Designing a minibinder for an Alteromonas PfkB domain protein

The target is a carbohydrate kinase PfkB domain-containing protein from Alteromonas.

Target sequence: MRVGFIGECMAELKKVDGLLQEGFAGDTFNSAVYLKRTFPALESYFISAIGSDPLSKEMLEFTRGESINTRFLYAHPDKHIGLYKIYTDACGERSFTYWRNDSAAKGLMSLLNESDTASLTAMDMVLFSGISLAVLNREDLNKFWRLLEAVDL

Starting binder sequence: KVILYLDKKYNKLYIYFKDNSFMILSTKKGIKKSSLKSLKKKYKEYSEILLVLFKIFAKTIKKILR

This is the structural model for those sequences.
Amino acid sequence: MRVGFIGECMAELKKVDGLLQEGFAGDTFNSAVYLKRTFPALESYFISAIGSDPLSKEMLEFTRGESINTRFLYAHPDKHIGLYKIYTDACGERSFTYWRNDSAAKGLMSLLNESDTASLTAMDMVLFSGISLAVLNREDLNKFWRLLEAVDL
Amino acid sequence: KVILYLDKKYNKLYIYFKDNSFMILSTKKGIKKSSLKSLKKKYKEYSEILLVLFKIFAKTIKKILR
Repeated sequence: MRVGFIGECMAELKKVDGLLQEGFAGDTFNSAVYLKRTFPALESYFISAIGSDPLSKEMLEFTRGESINTRFLYAHPDKHIGLYKIYTDACGERSFTYWRNDSAAKGLMSLLNESDTASLTAMDMVLFSGISLAVLNREDLNKFWRLLEAVDL
Repeated sequence: KVILYLDKKYNKLYIYFKDNSFMILSTKKGIKKSSLKSLKKKYKEYSEILLVLFKIFAKTIKKILR
């Protein structure tokens, strides 16, 4: 069974015992990871965009290390992955600061080509979140609708 | 084929099936008995995967709301 996960994976920064730790997370990305661990026989695809920088390479390597197919994980020439930092207070309460306004994942629709869009019709299941239709320009909105139509067919 | 949309604003998982049927699951209120029955009977080949995804989203939303 082929499962496509459309969304954004961000770098996550947090302090643990006074030391800064780096990880990768996102709503659809976390779903891809946990679902693949639960059902190892799934053919899982993360459908997104990253940058071409060393941090994006780390994220690519992490994704492949989870046995998630990266065929549709595009390298944006000029943009970077989103980033957030978790702050945990003395009571255990978490707060978040985000740097993602111009992240590579927001450019996914412009990086998709027609051949790959057609190949996504082979997905048995597609999950998306974190993509807001209100922020898409007309061209990207049309590309997104064509993607959903191709998957539905 | 199945299309899934997670709506974190309204705490809902929208599930669209190829037969033009759909299901809406509340991650806040939990899965209704009728929805669980329908998923296990009508959509059996997807049921285990969809239930795991629902649990992942429900746990994530509860963690954020806490």

However plausible they look, all structures and binding effects here are computed predictions, not measurements.

1. The starting design is the current lead, and its helix residue V52 rests against target L35, T38 and F39. Does the V52I variant show enhanced predicted affinity over it? Prediction: No, diminished, so V52 stays. Isoleucine keeps target L35 and F39 but loses T38. Both side chains are hydrophobic and branched, so the extra carbon probably just fits this spot less well.

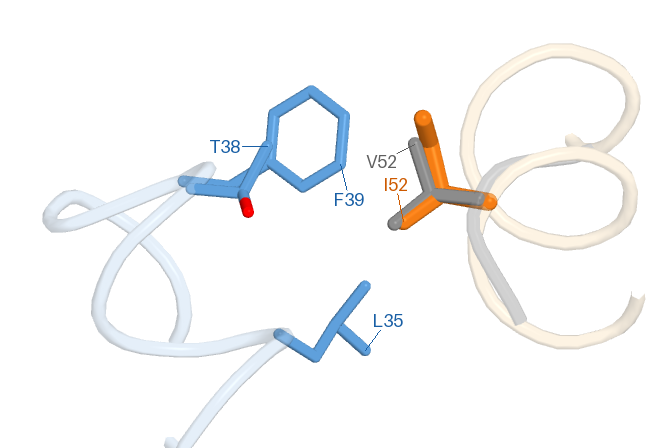
V52I beside target L35, T38 and F39, with the old side chain gray, the new one orange and target residues blue. Throughout, dashed lines are the polar contacts of just the one model drawn; the description keeps to bonds found in a majority of the models.

2. Binder E48, in the helix, lies against target F39, while loop residue R66 grazes target E93. Assuming E48F+R66A were built, would it beat the current lead at binding the target? Prediction: Probably not; it would fall far short, and the pair is dropped. The variant cannot be placed reliably on the target, so no contacts explain the loss, and neither substitution can be singled out.

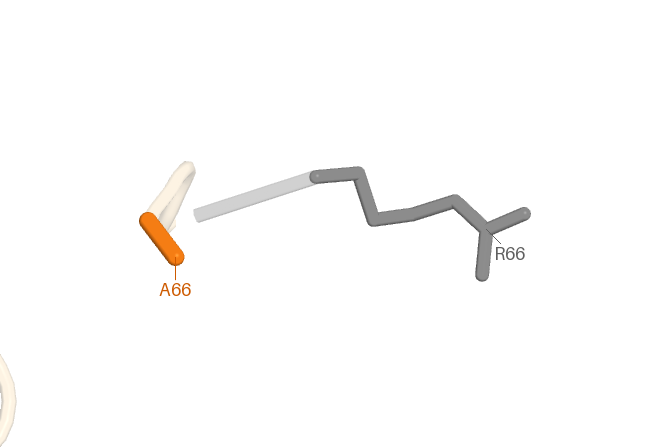
R66A, with the variant overlaid on the earlier design's pose.

3. Binder T60 sits in the helix without any lasting contact with the target. Is T60Q something I'd regret ordering, binding-wise? Prediction: No, modelled binding improves, and T60Q joins the current lead. Q60 also lacks a consistent partner at this stage, so contacts do not explain the gain. Glutamine generally suits a helix better than threonine does, which may steady the binder.

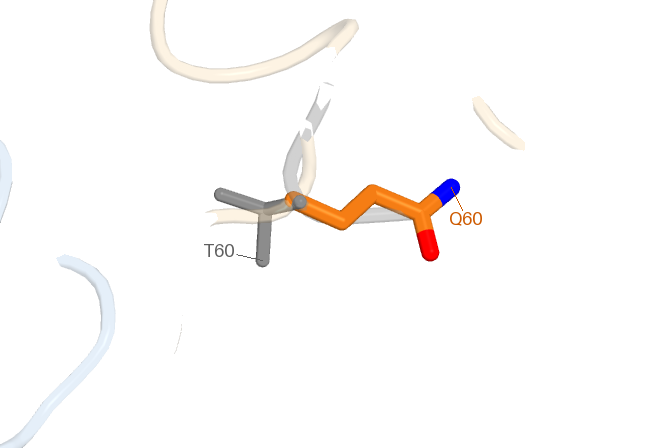
T60Q, with no target residue near enough to draw.

4. Binder L4, in the first strand, forms backbone hydrogen bonds with target V126 and F128 and leans on M125 and L127. Does L4I show enhanced predicted affinity over the current lead? Prediction: Yes, enhanced, and it is carried forward. I4 retains the hydrogen bonds and target L127 but leaves M125, while binder L53 loses target L35. Isoleucine branches at its beta carbon and favors strands, so it may support the backbone pairing.

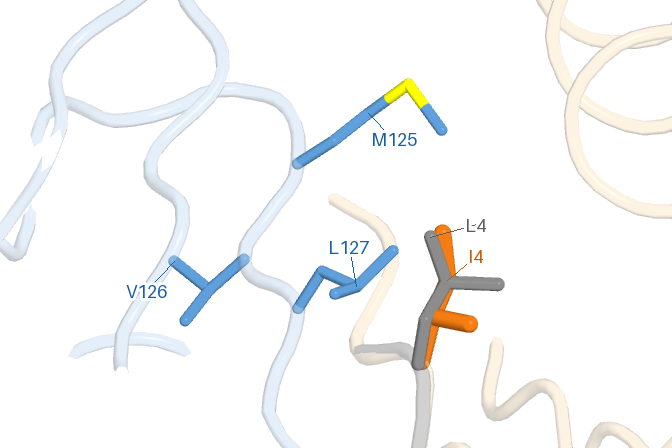
L4I beside target M125, V126 and L127.

5. In the binder's helix, I49 meets target M1, L35, F39 and M125, and its neighbor L50 also meets target M125. Assuming I49V+L50I were built, would it bind better than the current lead? Prediction: Most likely, yes, and both substitutions are kept. V49 holds target L35, F39 and M125 but not M1, and I50 only brushes M125. Elsewhere, binder K1 and I3 gain target L153 and V151 respectively, while binder Y5 loses target G130. The reshaped helix face may let the binder settle better, though the credit cannot be divided.

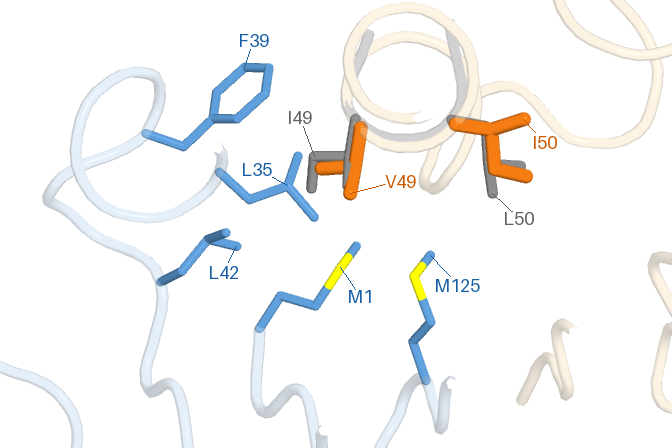
I49V+L50I among target M1, L35, F39, L42 and M125.

6. Binder I31 lies in a loop and has no regular partner on the target. Would I regret ordering I31R, as far as binding goes? Prediction: Probably; computed binding gets far worse, and I31 stays. Arginine finds no partner either. Binder K1 loses its packing against target D124 and L153, although binder Y5 and L6 gain target G130 and binder R66 forms a salt bridge with target E12. The effect looks indirect: a charge in place of a hydrophobic residue may disturb the binder's own fold.

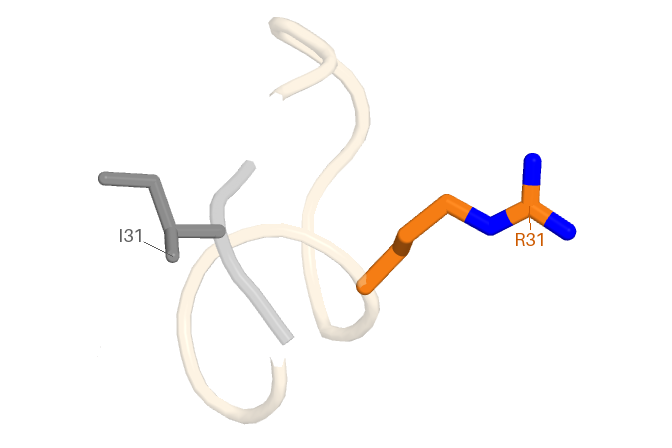
I31R, with the old binder overlaid on the new pose.

7. Binder strand residue Y5 lies against target F128 and S129, and binder R66 now skims target F62. Does Y5K+R66N show enhanced predicted affinity over the current lead? Prediction: No, diminished, and neither is kept. K5 touches only target F128, and N66 has no stable contact. Binder L6 trades packing against target S129 for a backbone hydrogen bond with G130, and binder K1 loses target L153. Removing the aromatic ring may hurt, but this round does not isolate that change.

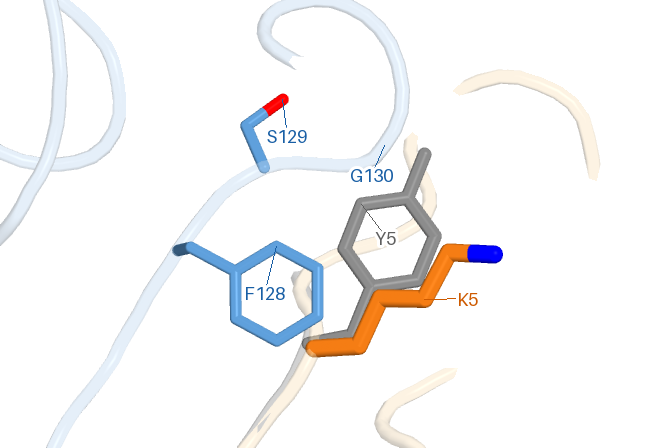
Y5K beside target F128, S129 and G130.

8. Binder loop residue K63 sits near the like charge of target K14 and hydrogen-bonds through its backbone to target Y34; binder Y5 still meets target F128 and S129. If Y5F+K63I were built, would it outbind the current lead? Prediction: Probably not; it would fall short, so the lead stands. F5 reaches target F128, S129 and G130, and I63 nestles against target N30, V33 and F62. However, binder K1 loses target L153 and binder I3 loses target L148. Those losses may outweigh the new packing and the relief of charge repulsion.

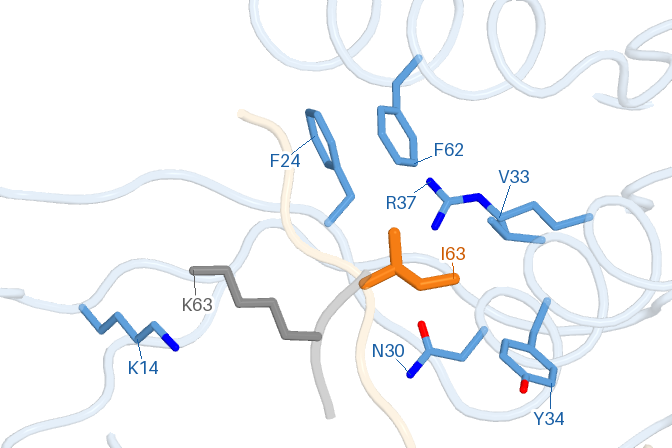
K63I among target K14, F24, N30, V33, Y34, R37 and F62.

9. Binder I4 now touches both target M125 and L127, while pairing with the backbone of V126 and F128. Is the reversal I4L an order I'd regret, binding-wise? Prediction: Probably; expected binding gets worse, so I4 remains. Leucine has the same partners. Binder L6 gains target L127, but binder L53 loses it, and binder K18 loses its hydrogen bond to target L153. As in round 4, isoleucine comes out ahead, plausibly through its strand preference.

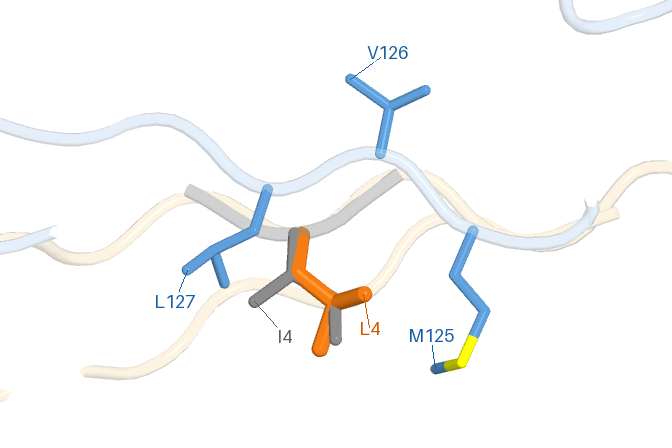
I4L beside target M125, V126 and L127.

10. Binder K1 hydrogen-bonds to the backbone of target T121 and touches D124 and L153, while binder Y5 meets target F128 and S129. Does K1P+Y5N show enhanced predicted affinity over the current lead? Prediction: No, comparable, and the lead is unchanged. P1 lies against target M123, D124, M125, V126 and V151. N5 keeps target F128 and hydrogen-bonds to the backbone of G130. Among other shifts, binder I3 exchanges target L148 and V151 for D152, so gains and losses may roughly cancel.

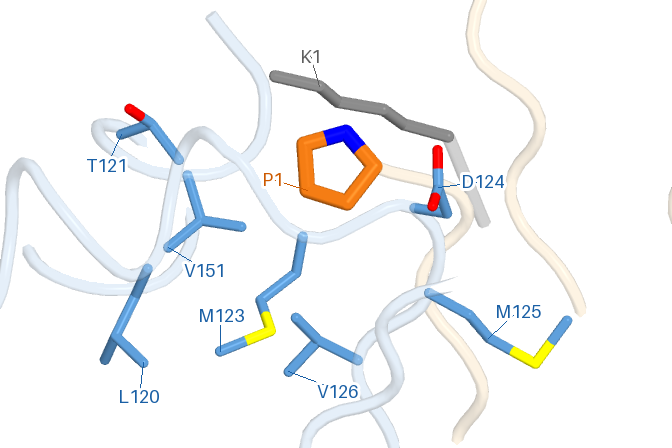
K1P among target L120, T121, M123, D124, M125, V126 and V151.

11. Binder helix residue L53 touches target L35 and L127. Assuming L53F were built, would it beat the current lead at binding? Prediction: Probably not; it would fall far short, and L53 is retained. Phenylalanine keeps both partners and adds target S31, while binder I50 closes in on target M125. These added contacts do not explain the loss, though a rigid ring may fit poorly in a space suited to leucine.

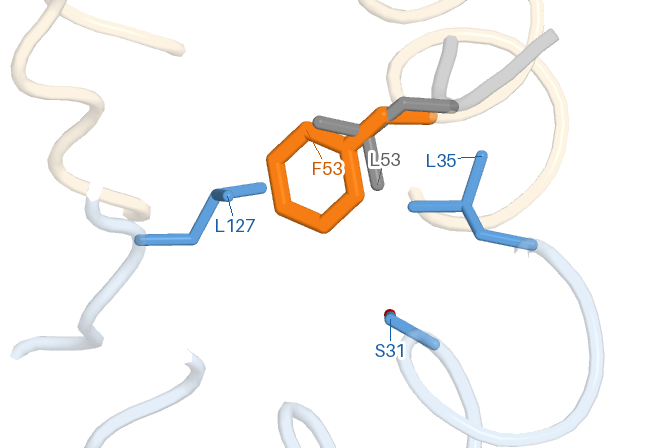
L53F beside target S31, L35 and L127.

12. Binder Y46, in the helix, rests on target M1 and M125, and binder K1 engages target T121, D124 and L153. Is K1E+Y46T something I'd regret ordering? Prediction: Probably; modelled binding gets much worse, and the pair is discarded. Neither new residue holds a contact, and the binder shifts position. Binder V2 loses its backbone hydrogen bond with target D124, and binder I3 loses target L148 and V151. Repulsion between glutamate and target D124, loss of the tyrosine ring, or both could be responsible.

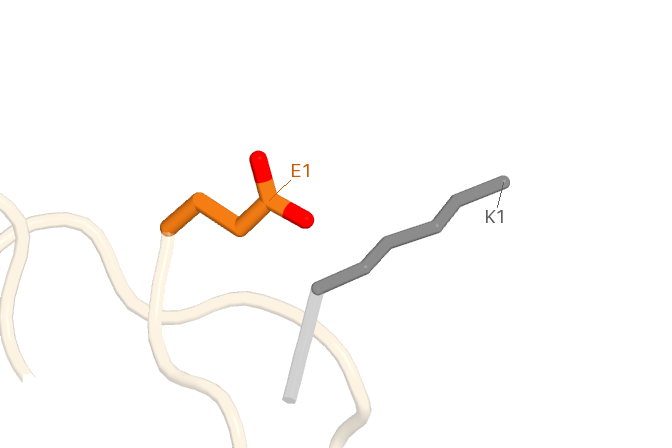
K1E, with the old binder overlaid on the new pose.

13. Binder Y46 covers target M1 and M125, and binder L53 meets target L35 and L127. Does Y46I+L53Q show enhanced predicted affinity over the current lead? Prediction: No, greatly diminished, and neither is adopted. No dependable bound arrangement emerges, so there are no new contacts to read. Removing a ring and putting a polar amide among leucines could each be costly.

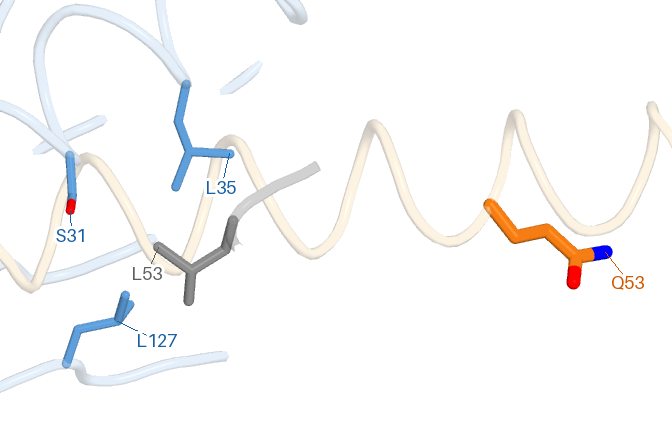
L53Q overlaid on the earlier design's pose, beside target S31, L35 and L127.

14. Binder E48 lies against target F39. If E48W were built, would it bind the target better than the current lead? Prediction: Probably not; it would trail by a wide margin, so E48 stays. Despite its size, tryptophan makes only glancing contact with target F39. Together with round 2, this suggests that a bulky aromatic residue is unsuitable here. Glutamate may offer its carbon stem to the target while keeping its charge in water.

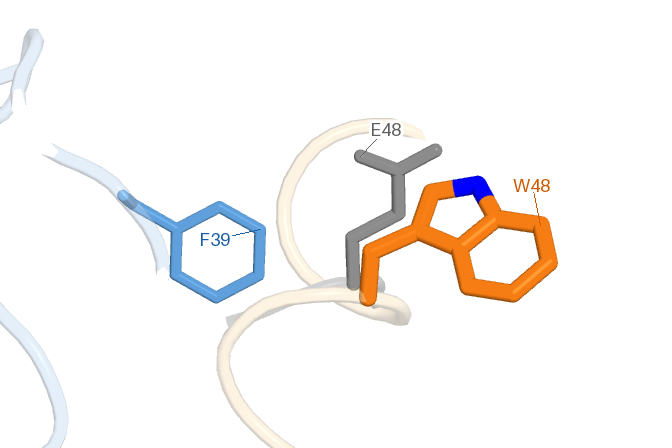
E48W beside target F39.

15. Binder Y46 spans target M1 and M125. Would I regret ordering Y46V alone, binding-wise? Prediction: Probably; computed binding gets far worse, and Y46 is kept. Valine reaches only target M125. Binder V49 picks up target M1, but binder K1 loses target L153. Valine probably lacks the ring's reach and suits the helix less well. The threonine and isoleucine tried here in paired substitutions share both drawbacks.

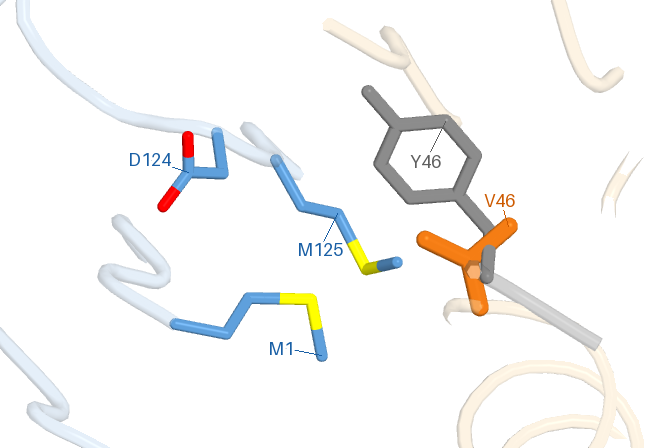
Y46V beside target M1, D124 and M125.

16. Binder F17, in the second strand, makes no persistent contact with the target. Does F17Y show enhanced predicted affinity over the current lead? Prediction: No, diminished, so F17 remains. Tyrosine just reaches target D152, while binder K1 loses its packing against target D124 and L153, and binder K18 loses its hydrogen bond to target L153. The added hydroxyl may nudge this edge of the interface out of place.

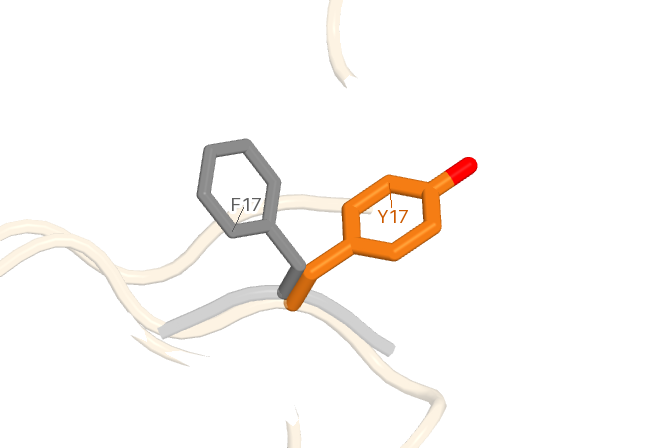
F17Y, with no target residue near enough to draw.

17. Binder loop residue K8 lies against target D27 and forms a salt bridge with it, while binder N11, in the second strand, has no consistent target partner. Assuming K8F+N11E were built, would it beat the current lead at binding? Prediction: Most likely, yes, and both are carried forward. F8 rests on target D27 and S129, and E11 remains unengaged. Binder L6 moves its packing from target S129 to L127, and binder Q60 gains a hydrogen bond to target S31. These contacts may more than repay the lost salt bridge, but neither substitution is tested alone.

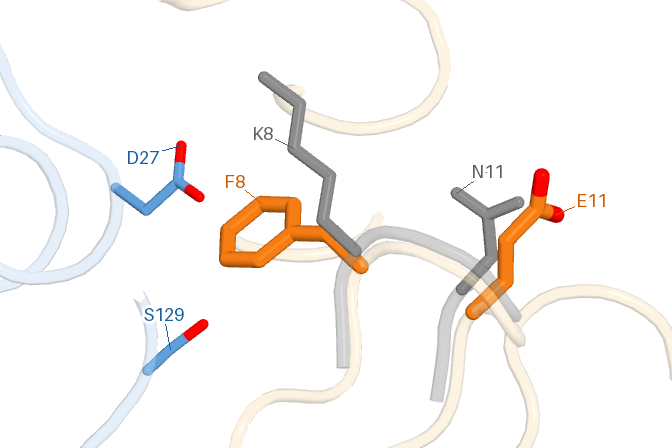
K8F+N11E with target D27 and S129.

The best design carries L4I+K8F+N11E+I49V+L50I+T60Q. It is predicted to bind far better than the starting design, and its interface is modelled with confidence.

Final binder sequence: KVIIYLDFKYEKLYIYFKDNSFMILSTKKGIKKSSLKSLKKKYKEYSEVILVLFKIFAKQIKKILR

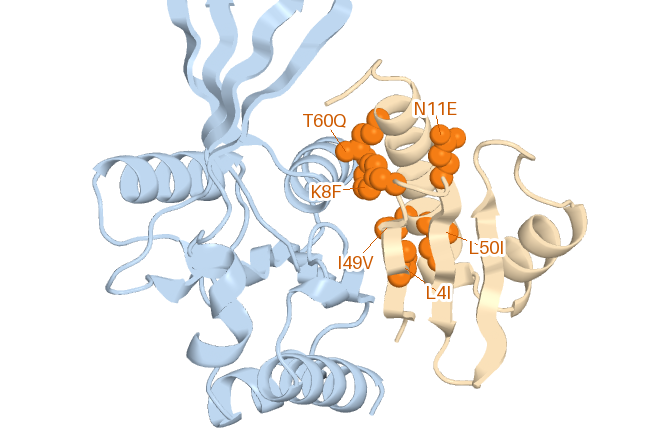
The whole final complex, with the target pale blue, the binder pale orange and the side chains that differ from the start as orange spheres.

The predictions favor a binder that pairs a strand with the target's own. Binder V2, I4 and L6 make backbone hydrogen bonds along target D124, V126 and F128, with isoleucine preferred over leucine at position 4. Binder K1 and K18 add hydrogen bonds to the backbone of target T121 and L153 respectively. Just past the strand, binder F8 against target D27 and S129 is favored when accompanied by N11E.

They also favor a helix with closely sized side chains over the target's hydrophobic patch. That means an aromatic Y46 for target M1 and M125, a small V49 (introduced with I50) for target L35, F39 and M125, a small V52 for target L35, T38 and F39, and an aliphatic L53 for target L127. Polar residues suit the margins, with binder E48 beside target F39 and binder Q60 bonding to target S31.

On the binder, the predictions argue against large rings at 48 or 53, isoleucine at 52 and beta-branched residues at 46. No variant replacing Y5 comes out ahead, though each carries a second substitution. Even positions without lasting target contacts need care, since a charge at 31 or an added hydroxyl at 17 is expected to weaken binding.